Q: A phenylalanine sits in a loop near the start of the target, just ahead of its helices. What protein is this, and what is set against it?

A: The target is the pentacotripeptide-repeat region of a PRORP domain-containing protein from durum wheat, and the design is a 70-residue minibinder. Structures and binding outcomes alike are computed here, not measured.

Q: These are the starting sequences.

Target: MNVKFDITIVNIIIGAFYRVERNQEAKDLFAAIPANGLVPNVVTYTIMMTNLIKEGSVEEADNLFLSMEKSGCTANSCLLNHIIRRLLEKGEIVKAGNYMSKVDAKSYSLEAKTVSQLISLFSRKGKYREHIKLLPTKYQFLEEAATVE

Binder: MSEGKKIALEKLKRFLEIVEEMNRENPDFLDQADLEAVRSALENYDEESLGTLFWAYRIVKAIYEERKAQ

The predicted pose of the binder on its target:
Amino acid sequence: MNVKFDITIVNIIIGAFYRVERNQEAKDLFAAIPANGLVPNVVTYTIMMTNLIKEGSVEEADNLFLSMEKSGCTANSCLLNHIIRRLLEKGEIVKAGNYMSKVDAKSYSLEAKTVSQLISLFSRKGKYREHIKLLPTKYQFLEEAATVE
Amino acid sequence: MSEGKKIALEKLKRFLEIVEEMNRENPDFLDQADLEAVRSALENYDEESLGTLFWAYRIVKAIYEERKAQ
């Protein structure tokens, strides 16, 4: 019985190239997916977008998100949470807030890891405490969630 | 086996050799579960996937050979 070499294996290889900092080769693999009879899936876009953000190409990641949705590939909770966490690591608070609003719009939830990151960053002693007003209003109560012990 | 299938099998074997060697040189490249998934897919391909495999192979081979030339 033949096991299909499919988008899952391509995703693994794209991720591997990013892990060893061969970013252009990962981008070349991604760009050639449709011409080779495969369709990028939400995991493909998650890998690409998170790594674009890590390298500082935040606008390119936003453009890729739009392209993903135009192609009919709908963002899921996992993708949105990964993107939010990477944007927060880069200090892109307004953009992270925009993706948090997309989580709400789709009736998803922030993952525990994402919530923990937000509490850590925006609590009273958090790195971004002074910037909490840049988050969507519903999340500005995170300062009250600061752990007392 | 046709000449095209013999060429495909040779390229797939080489592809796996390169992936395994790159992983030996940099263990962060693929963890063990991902390495096994890649190995399984290459060893058990189907004809529907050959175009994609050859495309991926060409890029990976070029990267590997560039590193060896340095």
């Amino acid at each position: 019985m033949n096991v299909k070499f499919d988008i899952t294996i391509v995703n693994i290889i794209i991720g591997a190239f990013y892990r060893v900092e061969r970013n252009q080769e990962a981008k070349d693999l991604f760009a050639a997916i449709p011409a080779n009879g495969l369709v990028p899936n939400v995991v493909t876009y998650t890998i690409m977008m998170t790594n674009l953000i890590k390298e500082g190409s935040v606008e390119e990641a936003d453009n890729l998100f739009l392209s993903m949705e135009k192609s009919g590939c709908t963002a899921n909770s996992c993708l949105l949470n990964h993107i939010i966490r990477r944007l927060l690591e880069k200090g892109e608070i307004v953009k992270a807030g925009n993706y948090m609003s997309k989580v709400d719009a789709k009736s998803y939830s922030l993952e525990a890891k994402t919530v923990s990151q937000l509490i850590s960053l925006f609590s009273r002693k958090g790195k971004y405490r002074e910037h909490i007003k840049l988050l969507p209003t519903k999340y500005q109560f995170l300062e009250e969630a600061a752990t007392v012990e | 086996m046709s000449e095209g299938k013999k060429i495909a099998l040779e390229k797939l074997k080489r592809f796996l050799e390169i992936v395994e060697e790159m992983n030996r040189e940099n263990p962060d490249f693929l963890d063990q579960a991902d390495l096994e998934a890649v190995r399984s897919a290459l060893e058990n391909y189907d004809e529907e996937s050959l175009g994609t495999l050859f495309w991926a192979y060409r890029i990976v081979k070029a990267i590997y050979e560039e590193r060896k030339a340095q």

Every substitution is in the binder, and each candidate is built from and compared with the current lead. That is initially the starting design, which has no reliable pose, so its W55, in helix 3, has no known partners. After W55->L, does predicted binding go down?

A: No, it stays about level. The model still cannot place the binder, and the starting design remains the lead.

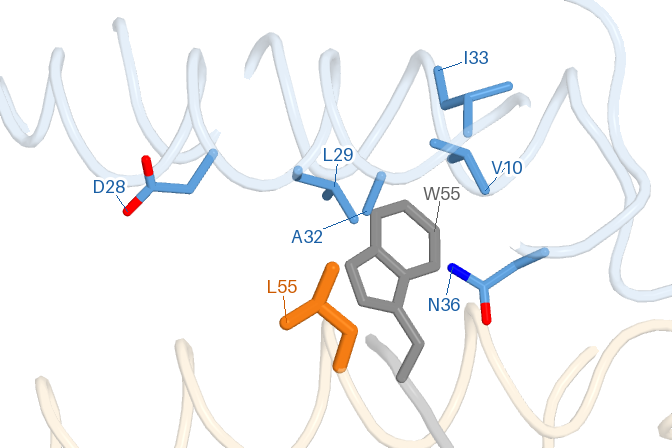
W55->L near target V10, L29, A32, I33 and N36, with the old side chain gray, the new one orange and target residues blue. These views use one predicted model apiece and draw its polar contacts as dashes; the text goes by what most predictions agree on, which may be fewer bonds.

Q: I63, also in helix 3, likewise has no known partners. Could I63->V cost the binder some predicted grip?

A: No, the predicted grip tightens greatly, and this becomes the current lead. A definite pose appears, with V63 against target F17, R22 and E25. Valine is one carbon smaller, which may let the helix settle closer.

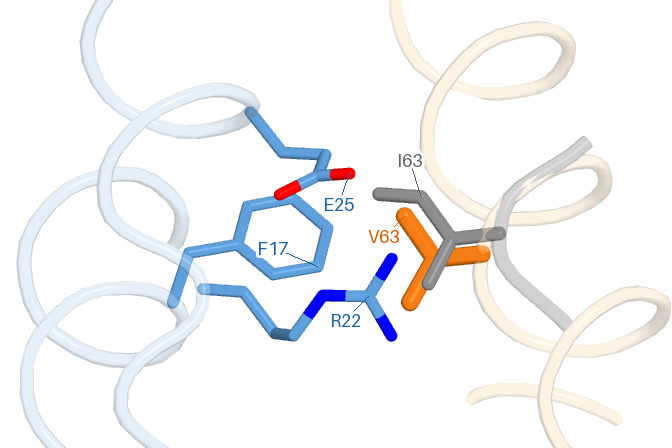
I63->V with target F17, R22 and E25.

Q: E66, further along helix 3, forms a salt bridge with target R22 but lies near the like charge of target E25. What consequence does E66->K have?

A: Predicted binding becomes weaker, so E66 stays. The lysine finds no lasting partner, and in this setting the salt bridge is apparently lost with nothing in return.

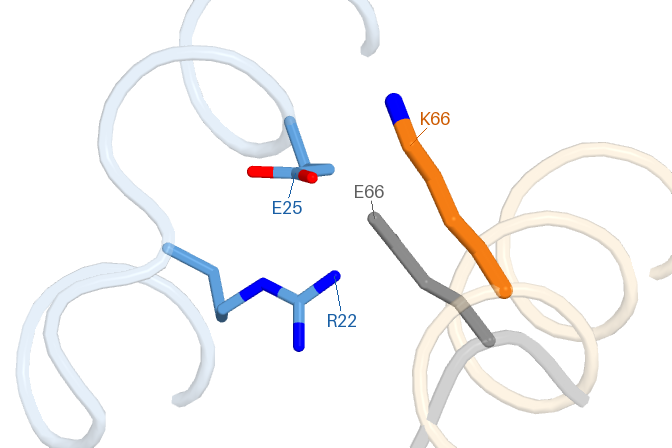
E66->K with target R22 and E25.

Q: Loop residue D28 hydrogen-bonds to target R19 through backbone, E66 pairs with target R22, and R67 has no steady partner. True or false: D28->E/E66->K/R67->M strengthens predicted binding.

A: True, it is predicted to improve, and all three are carried forward. E28 keeps the hydrogen bond, M67 has no steady contact, and K66 now forms a salt bridge with target E25, though close to the positive R22. E66->K alone was unfavorable, so context seems to matter, and no single substitution can take the credit.

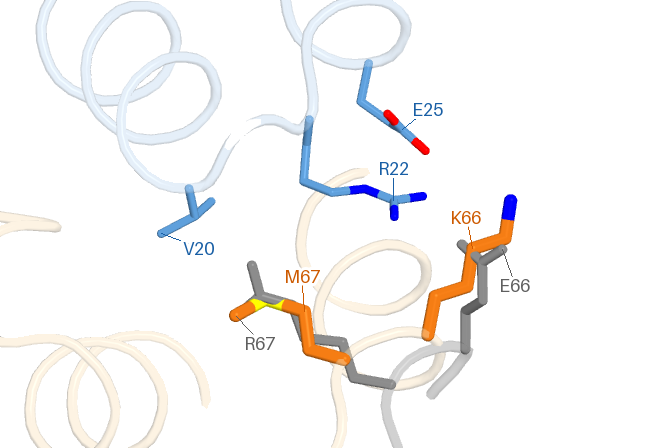
E66->K/R67->M with target V20, R22 and E25.

Q: A41, in helix 2, rests against target F5 and I9. Does A41->L weaken or strengthen the grip?

A: It weakens the predicted grip greatly, and A41 stays. No reliable pose survives, probably because a space that fits a methyl group cannot take leucine.

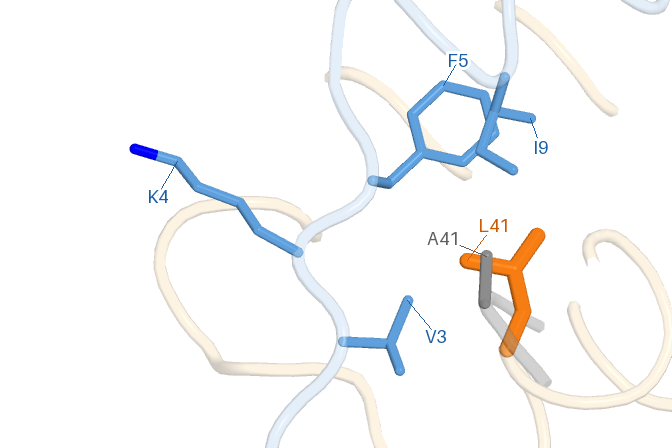
A41->L with target V3, K4, F5 and I9.

Q: F15, in helix 1, lies against target F5. After F15->Y, does binding go down?

A: Yes, predicted binding falls sharply, and F15 is kept. The binder can no longer be placed with confidence. Tyrosine adds only a hydroxyl, which may be crowded or left without a partner in these nonpolar surroundings.

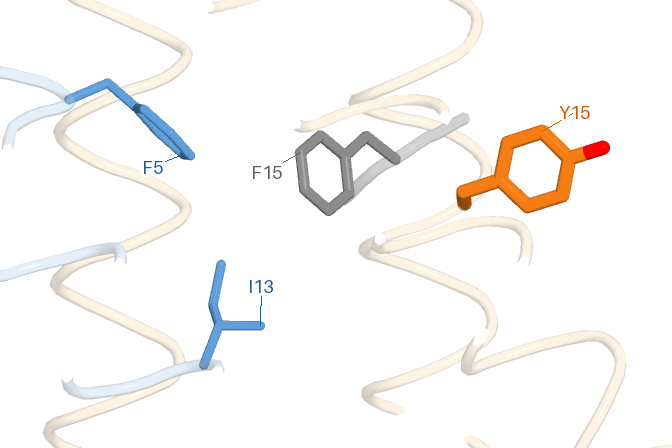
F15->Y laid onto the earlier pose, with target F5 and I13.

Q: V60, in helix 3, touches target F17. Could V60->Y cost some grip?

A: Yes, the predicted grip loosens, and the lead is unchanged. Y60 reaches target I13 as well as F17, but binder N26 loses target V20. The bulky ring may gain its contact by pushing another part of the binder away.

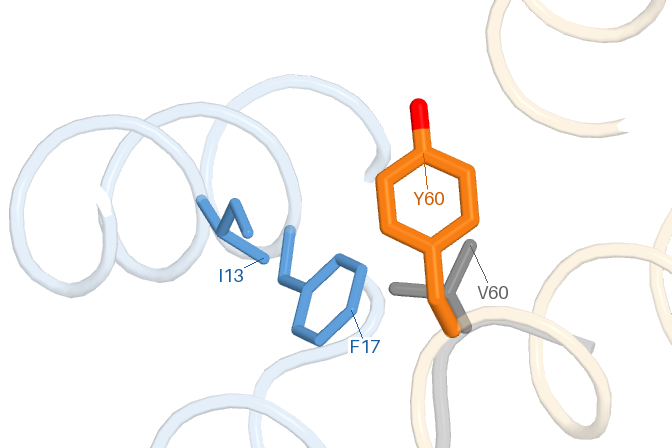
V60->Y with target I13 and F17.

Q: V38, in the binder's helix 2, only grazes target I9 and I12. What consequence does V38->L have?

A: Predicted binding becomes stronger, giving a new lead. Binder L38 packs against target F5, while binder L42 gives up its contact with that ring. Leucine's longer reach plausibly fills the space better, and it also suits a helix better than valine does.

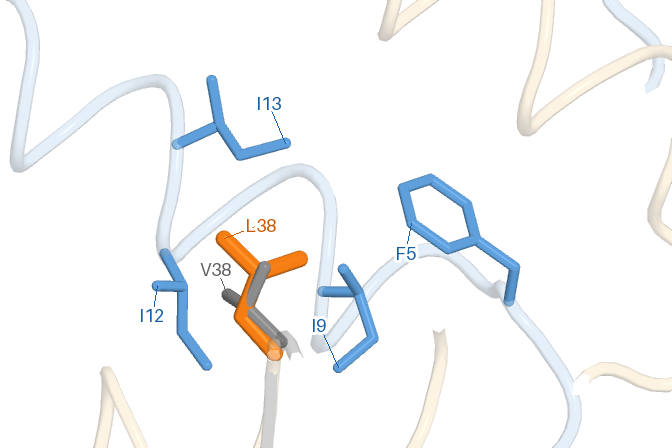
V38->L with target F5, I9, I12 and I13.

Q: In the current lead, W55 spreads across target V10, L29, A32, I33 and N36. True or false: W55->L strengthens binding in this setting.

A: False; predicted binding gets much weaker, and W55 stays. Leucine retains only target N36. Binder F29 gains target F17, but binder A56 loses target F5, and binder N44 and D46 lose their backbone hydrogen bonds to target V3. The broad indole seems to anchor the whole arrangement, a role that could not show while the design lacked a pose.

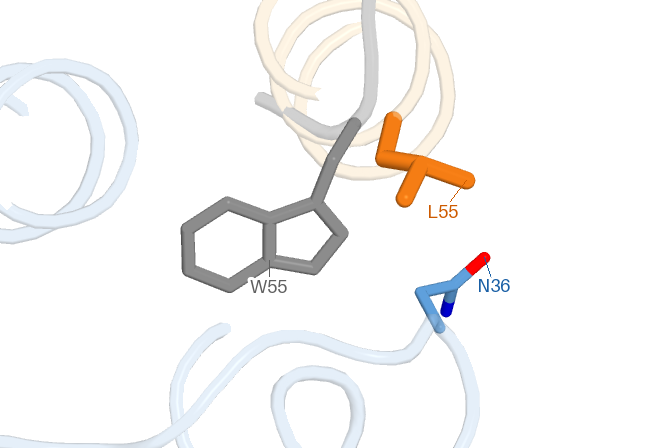
W55->L with target N36, the old binder laid onto the new pose.

Q: D34, in helix 2, lies against target I12. Does D34->Y weaken or strengthen the grip?

A: It weakens the predicted grip severely, so D34 remains. No trustworthy pose is left. The ring may be too large here, and it also removes a negative charge from the neighborhood of target R19.

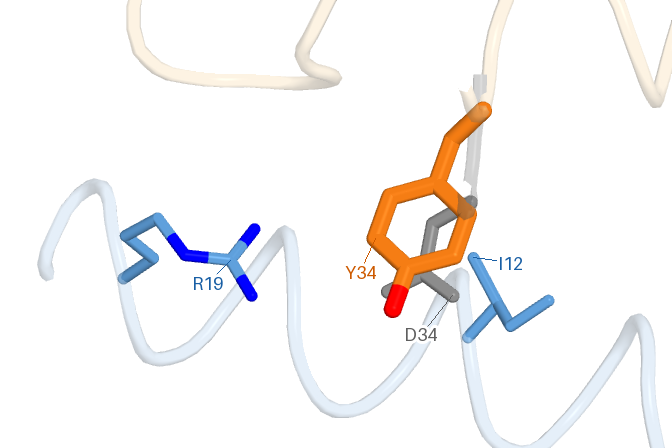
D34->Y with target I12 and R19.

Q: L53, in helix 3, is another neighbor of target F5. After L53->R, does binding go down?

A: Yes, predicted binding drops steeply, and L53 is retained. The pose becomes uncertain, likely because a long, charged side chain is costly to bury where leucine gave a greasy surface.

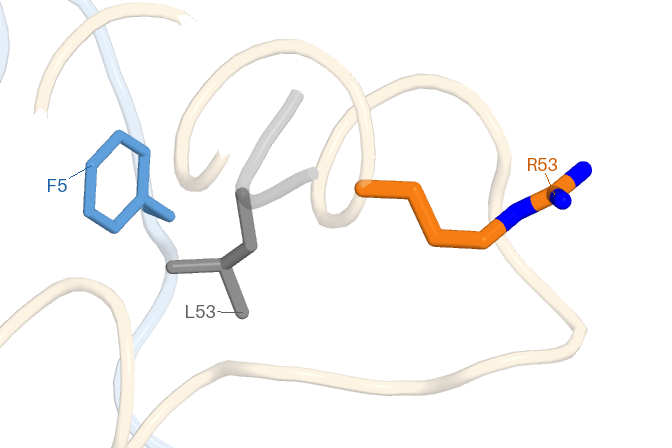
L53->R laid onto the earlier pose, with target F5.

Q: Binder F29, in a loop, covers target A16 and V20 and has a backbone hydrogen bond with target R19. Could F29->L cost some grip?

A: Yes, the predicted grip loosens greatly, and F29 stays. Leucine keeps the same partners, so the local contacts do not explain it. Elsewhere, binder L38 loses target F5 and binder M67 loses target R22, while binder T52 gains target L38. The phenyl ring may help set how the binder sits.

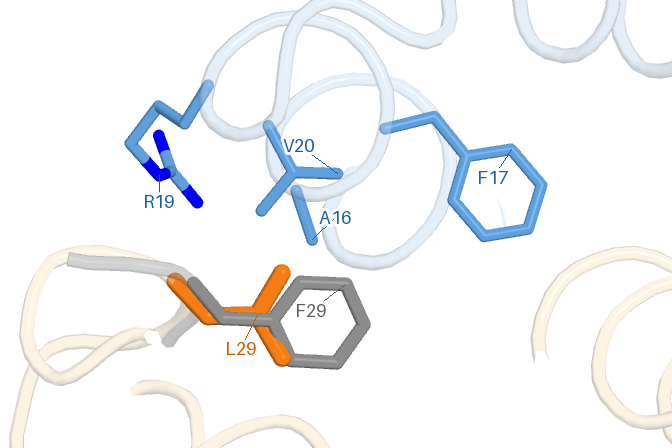
F29->L with target A16, F17, R19 and V20.

Q: I59, in helix 3, contacts target F17 and L29. What consequence does I59->A have?

A: Predicted binding becomes stronger, and this candidate takes over as the current lead. A59 keeps target F17 and lets go of target L29, while binder A41 comes to rest on target F5. Trimming the side chain perhaps lets the binder seat more snugly.

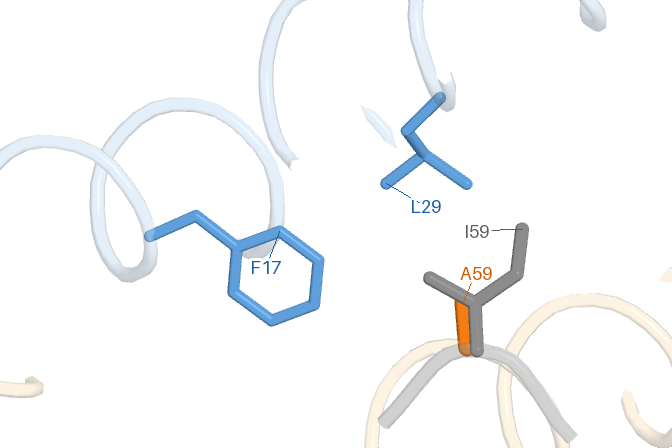
I59->A with target F17 and L29.

Q: Binder F29 still covers target A16 and V20, with its backbone bond to target R19. True or false: F29->H strengthens binding.

A: False; predicted binding gets far weaker, and the lead stands. No dependable pose emerges. Histidine is aromatic but smaller and polar, and leucine is nonpolar but has no ring, so the position seems to need phenylalanine's size and nonpolar character together.

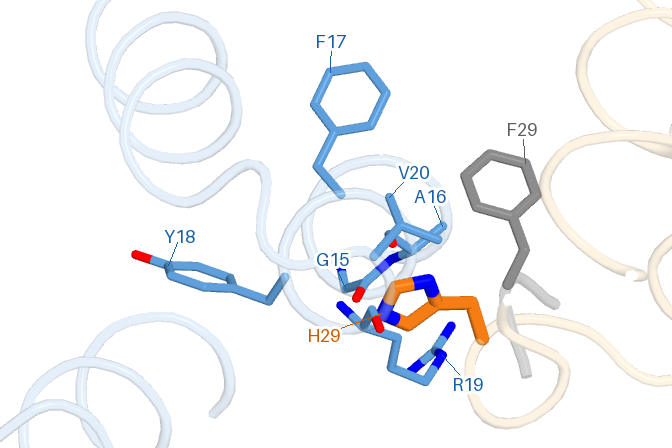
F29->H laid onto the earlier pose, with target A16, F17, R19 and V20.

Q: W55 continues to span target V10, L29, A32, I33 and N36. Does W55->V weaken or strengthen the grip?

A: It weakens the predicted grip greatly, so tryptophan is kept. Valine, like leucine, holds only target N36. Binder F15 and F29 gain target I13 and F17 respectively, and binder L38 moves from target F5 to I9, but the backbone bonds to target V3 are lost. Again a smaller side chain appears unable to bridge the patch.

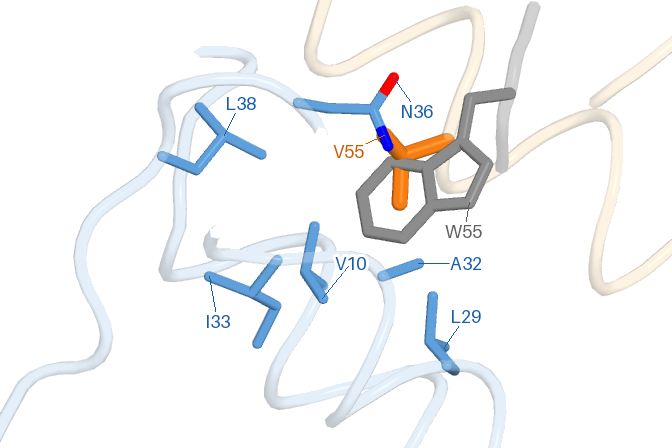
W55->V with target V10, L29, A32, I33, N36 and L38.

Q: F15 touches target F5, and E28 has its backbone bond with target R19. S49, in helix 3, both packs against target F5 and hydrogen-bonds to its backbone. After F15->K/E28->N/S49->N, does binding go down?

A: Yes, predicted binding falls a long way, and none is adopted. N28 keeps its bond, but K15 and N49 have no steady partners. The pose shifts, with binder L38 and A41 leaving target F5 and binder N44 losing its bond to target V3. Disturbing the surroundings of F5 is a likely cause, though the substitutions cannot be separated.

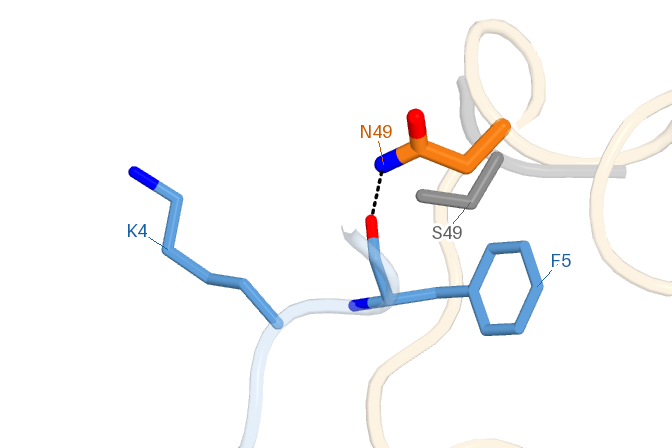
S49->N with target K4 and F5.

Q: F15 meets target F5, loop residue L30 meets target A16, and N44 pairs backbone to backbone with target V3. Could F15->M/L30->I/N44->D cost some grip?

A: Yes, the predicted grip loosens greatly, and the lead is unchanged. M15 has no lasting contact, I30 merely brushes target R19, and D44 lies against target N2 instead of bonding to V3. In the shifted pose, binder F29, L42 and W55 find new contacts, but binder D34 loses a salt bridge with target R19, N26 leaves target V20 and F29 leaves target A16. Any of the substitutions could be responsible.

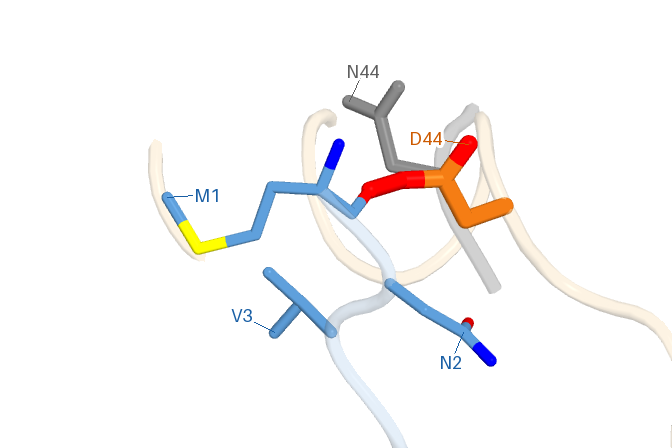
N44->D with target M1, N2 and V3.

Q: Loop residue D46 pairs with the backbone of target V3, and V63 sits against target F17, R22 and E25. K66 lies along target R22 and forms a salt bridge with target E25. What consequence does D46->M/V63->I/K66->E have?

A: Predicted binding becomes far weaker, and the set is dropped. The model finds no convincing pose. This echoes the starting design, which also had I63, but the other substitutions may contribute.

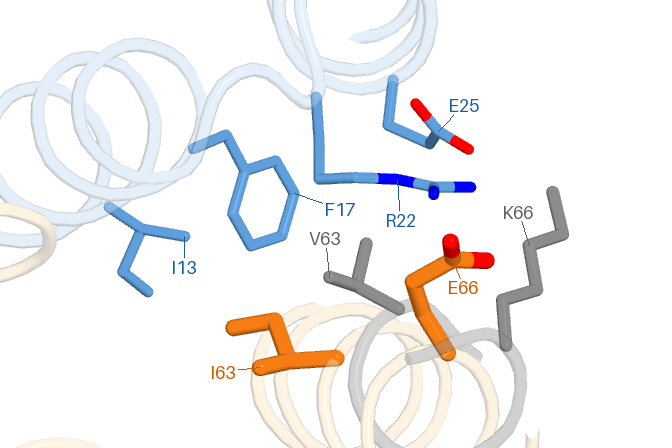
V63->I/K66->E laid onto the earlier pose, with target I13, F17, R22 and E25.

Q: L30 rests on target A16, S40 in helix 2 skims target V3, and W55 covers its patch from target V10 to N36. True or false: L30->Y/S40->F/W55->Q strengthens binding.

A: False; predicted binding gets much weaker, with no reliable pose, and the lead stands. Losing tryptophan is a plausible cause given the leucine and valine results, though the added rings could also clash.

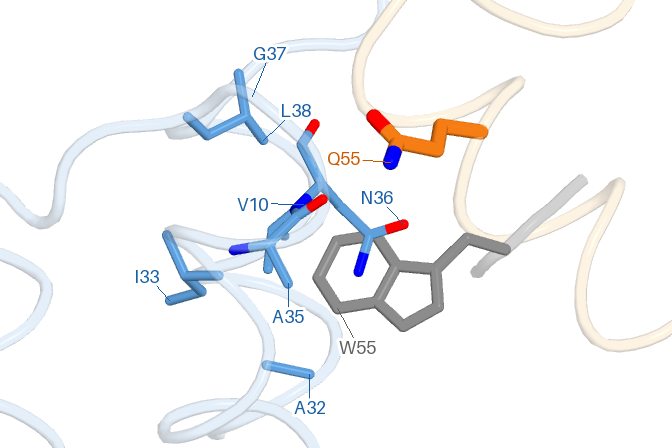
W55->Q laid onto the earlier pose, with target V10, A32, I33 and N36.

Q: Which design comes out best overall?

A: The one carrying D28->E/V38->L/I59->A/I63->V/E66->K/R67->M. It has a confidently modelled interface and is predicted to bind far better than the start.

Final binder: MSEGKKIALEKLKRFLEIVEEMNRENPEFLDQADLEALRSALENYDEESLGTLFWAYRAVKAVYEKMKAQ

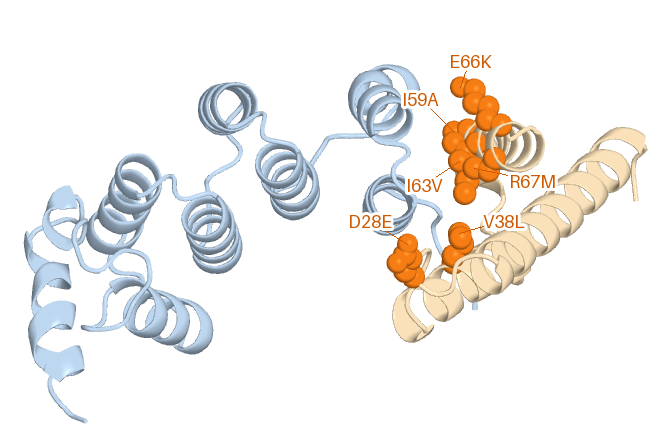
The whole final complex, with the target pale blue, the binder pale orange and the side chains that differ from the start as orange spheres.

Q: What does this target want from a binder?

A: The predictions favor a close, largely nonpolar enclosure for target F5, formed by binder F15, L38, A41, T52, L53 and A56. Binder S49 hydrogen-bonds to the backbone of F5, and binder N44 and D46 pair with the backbone of target V3. Within the enclosure, the predictions favor leucine at 38 and a small residue at 41, and disfavor a hydroxyl on ring 15 or arginine at 53.

They also favor large aromatic anchors: binder W55 across target V10, L29, A32, I33 and N36, and binder F29 over target A16 and V20. Facing target F17, compact side chains do best, namely binder A59, V60 and V63. At the rim, binder D34 pairs with target R19 and binder K66 with target E25, although that lysine is favored only alongside its companion substitutions. The changes to avoid are shrinking the anchors, putting tyrosine at 34 and crowding the positions where small side chains appear to let the helices sit close.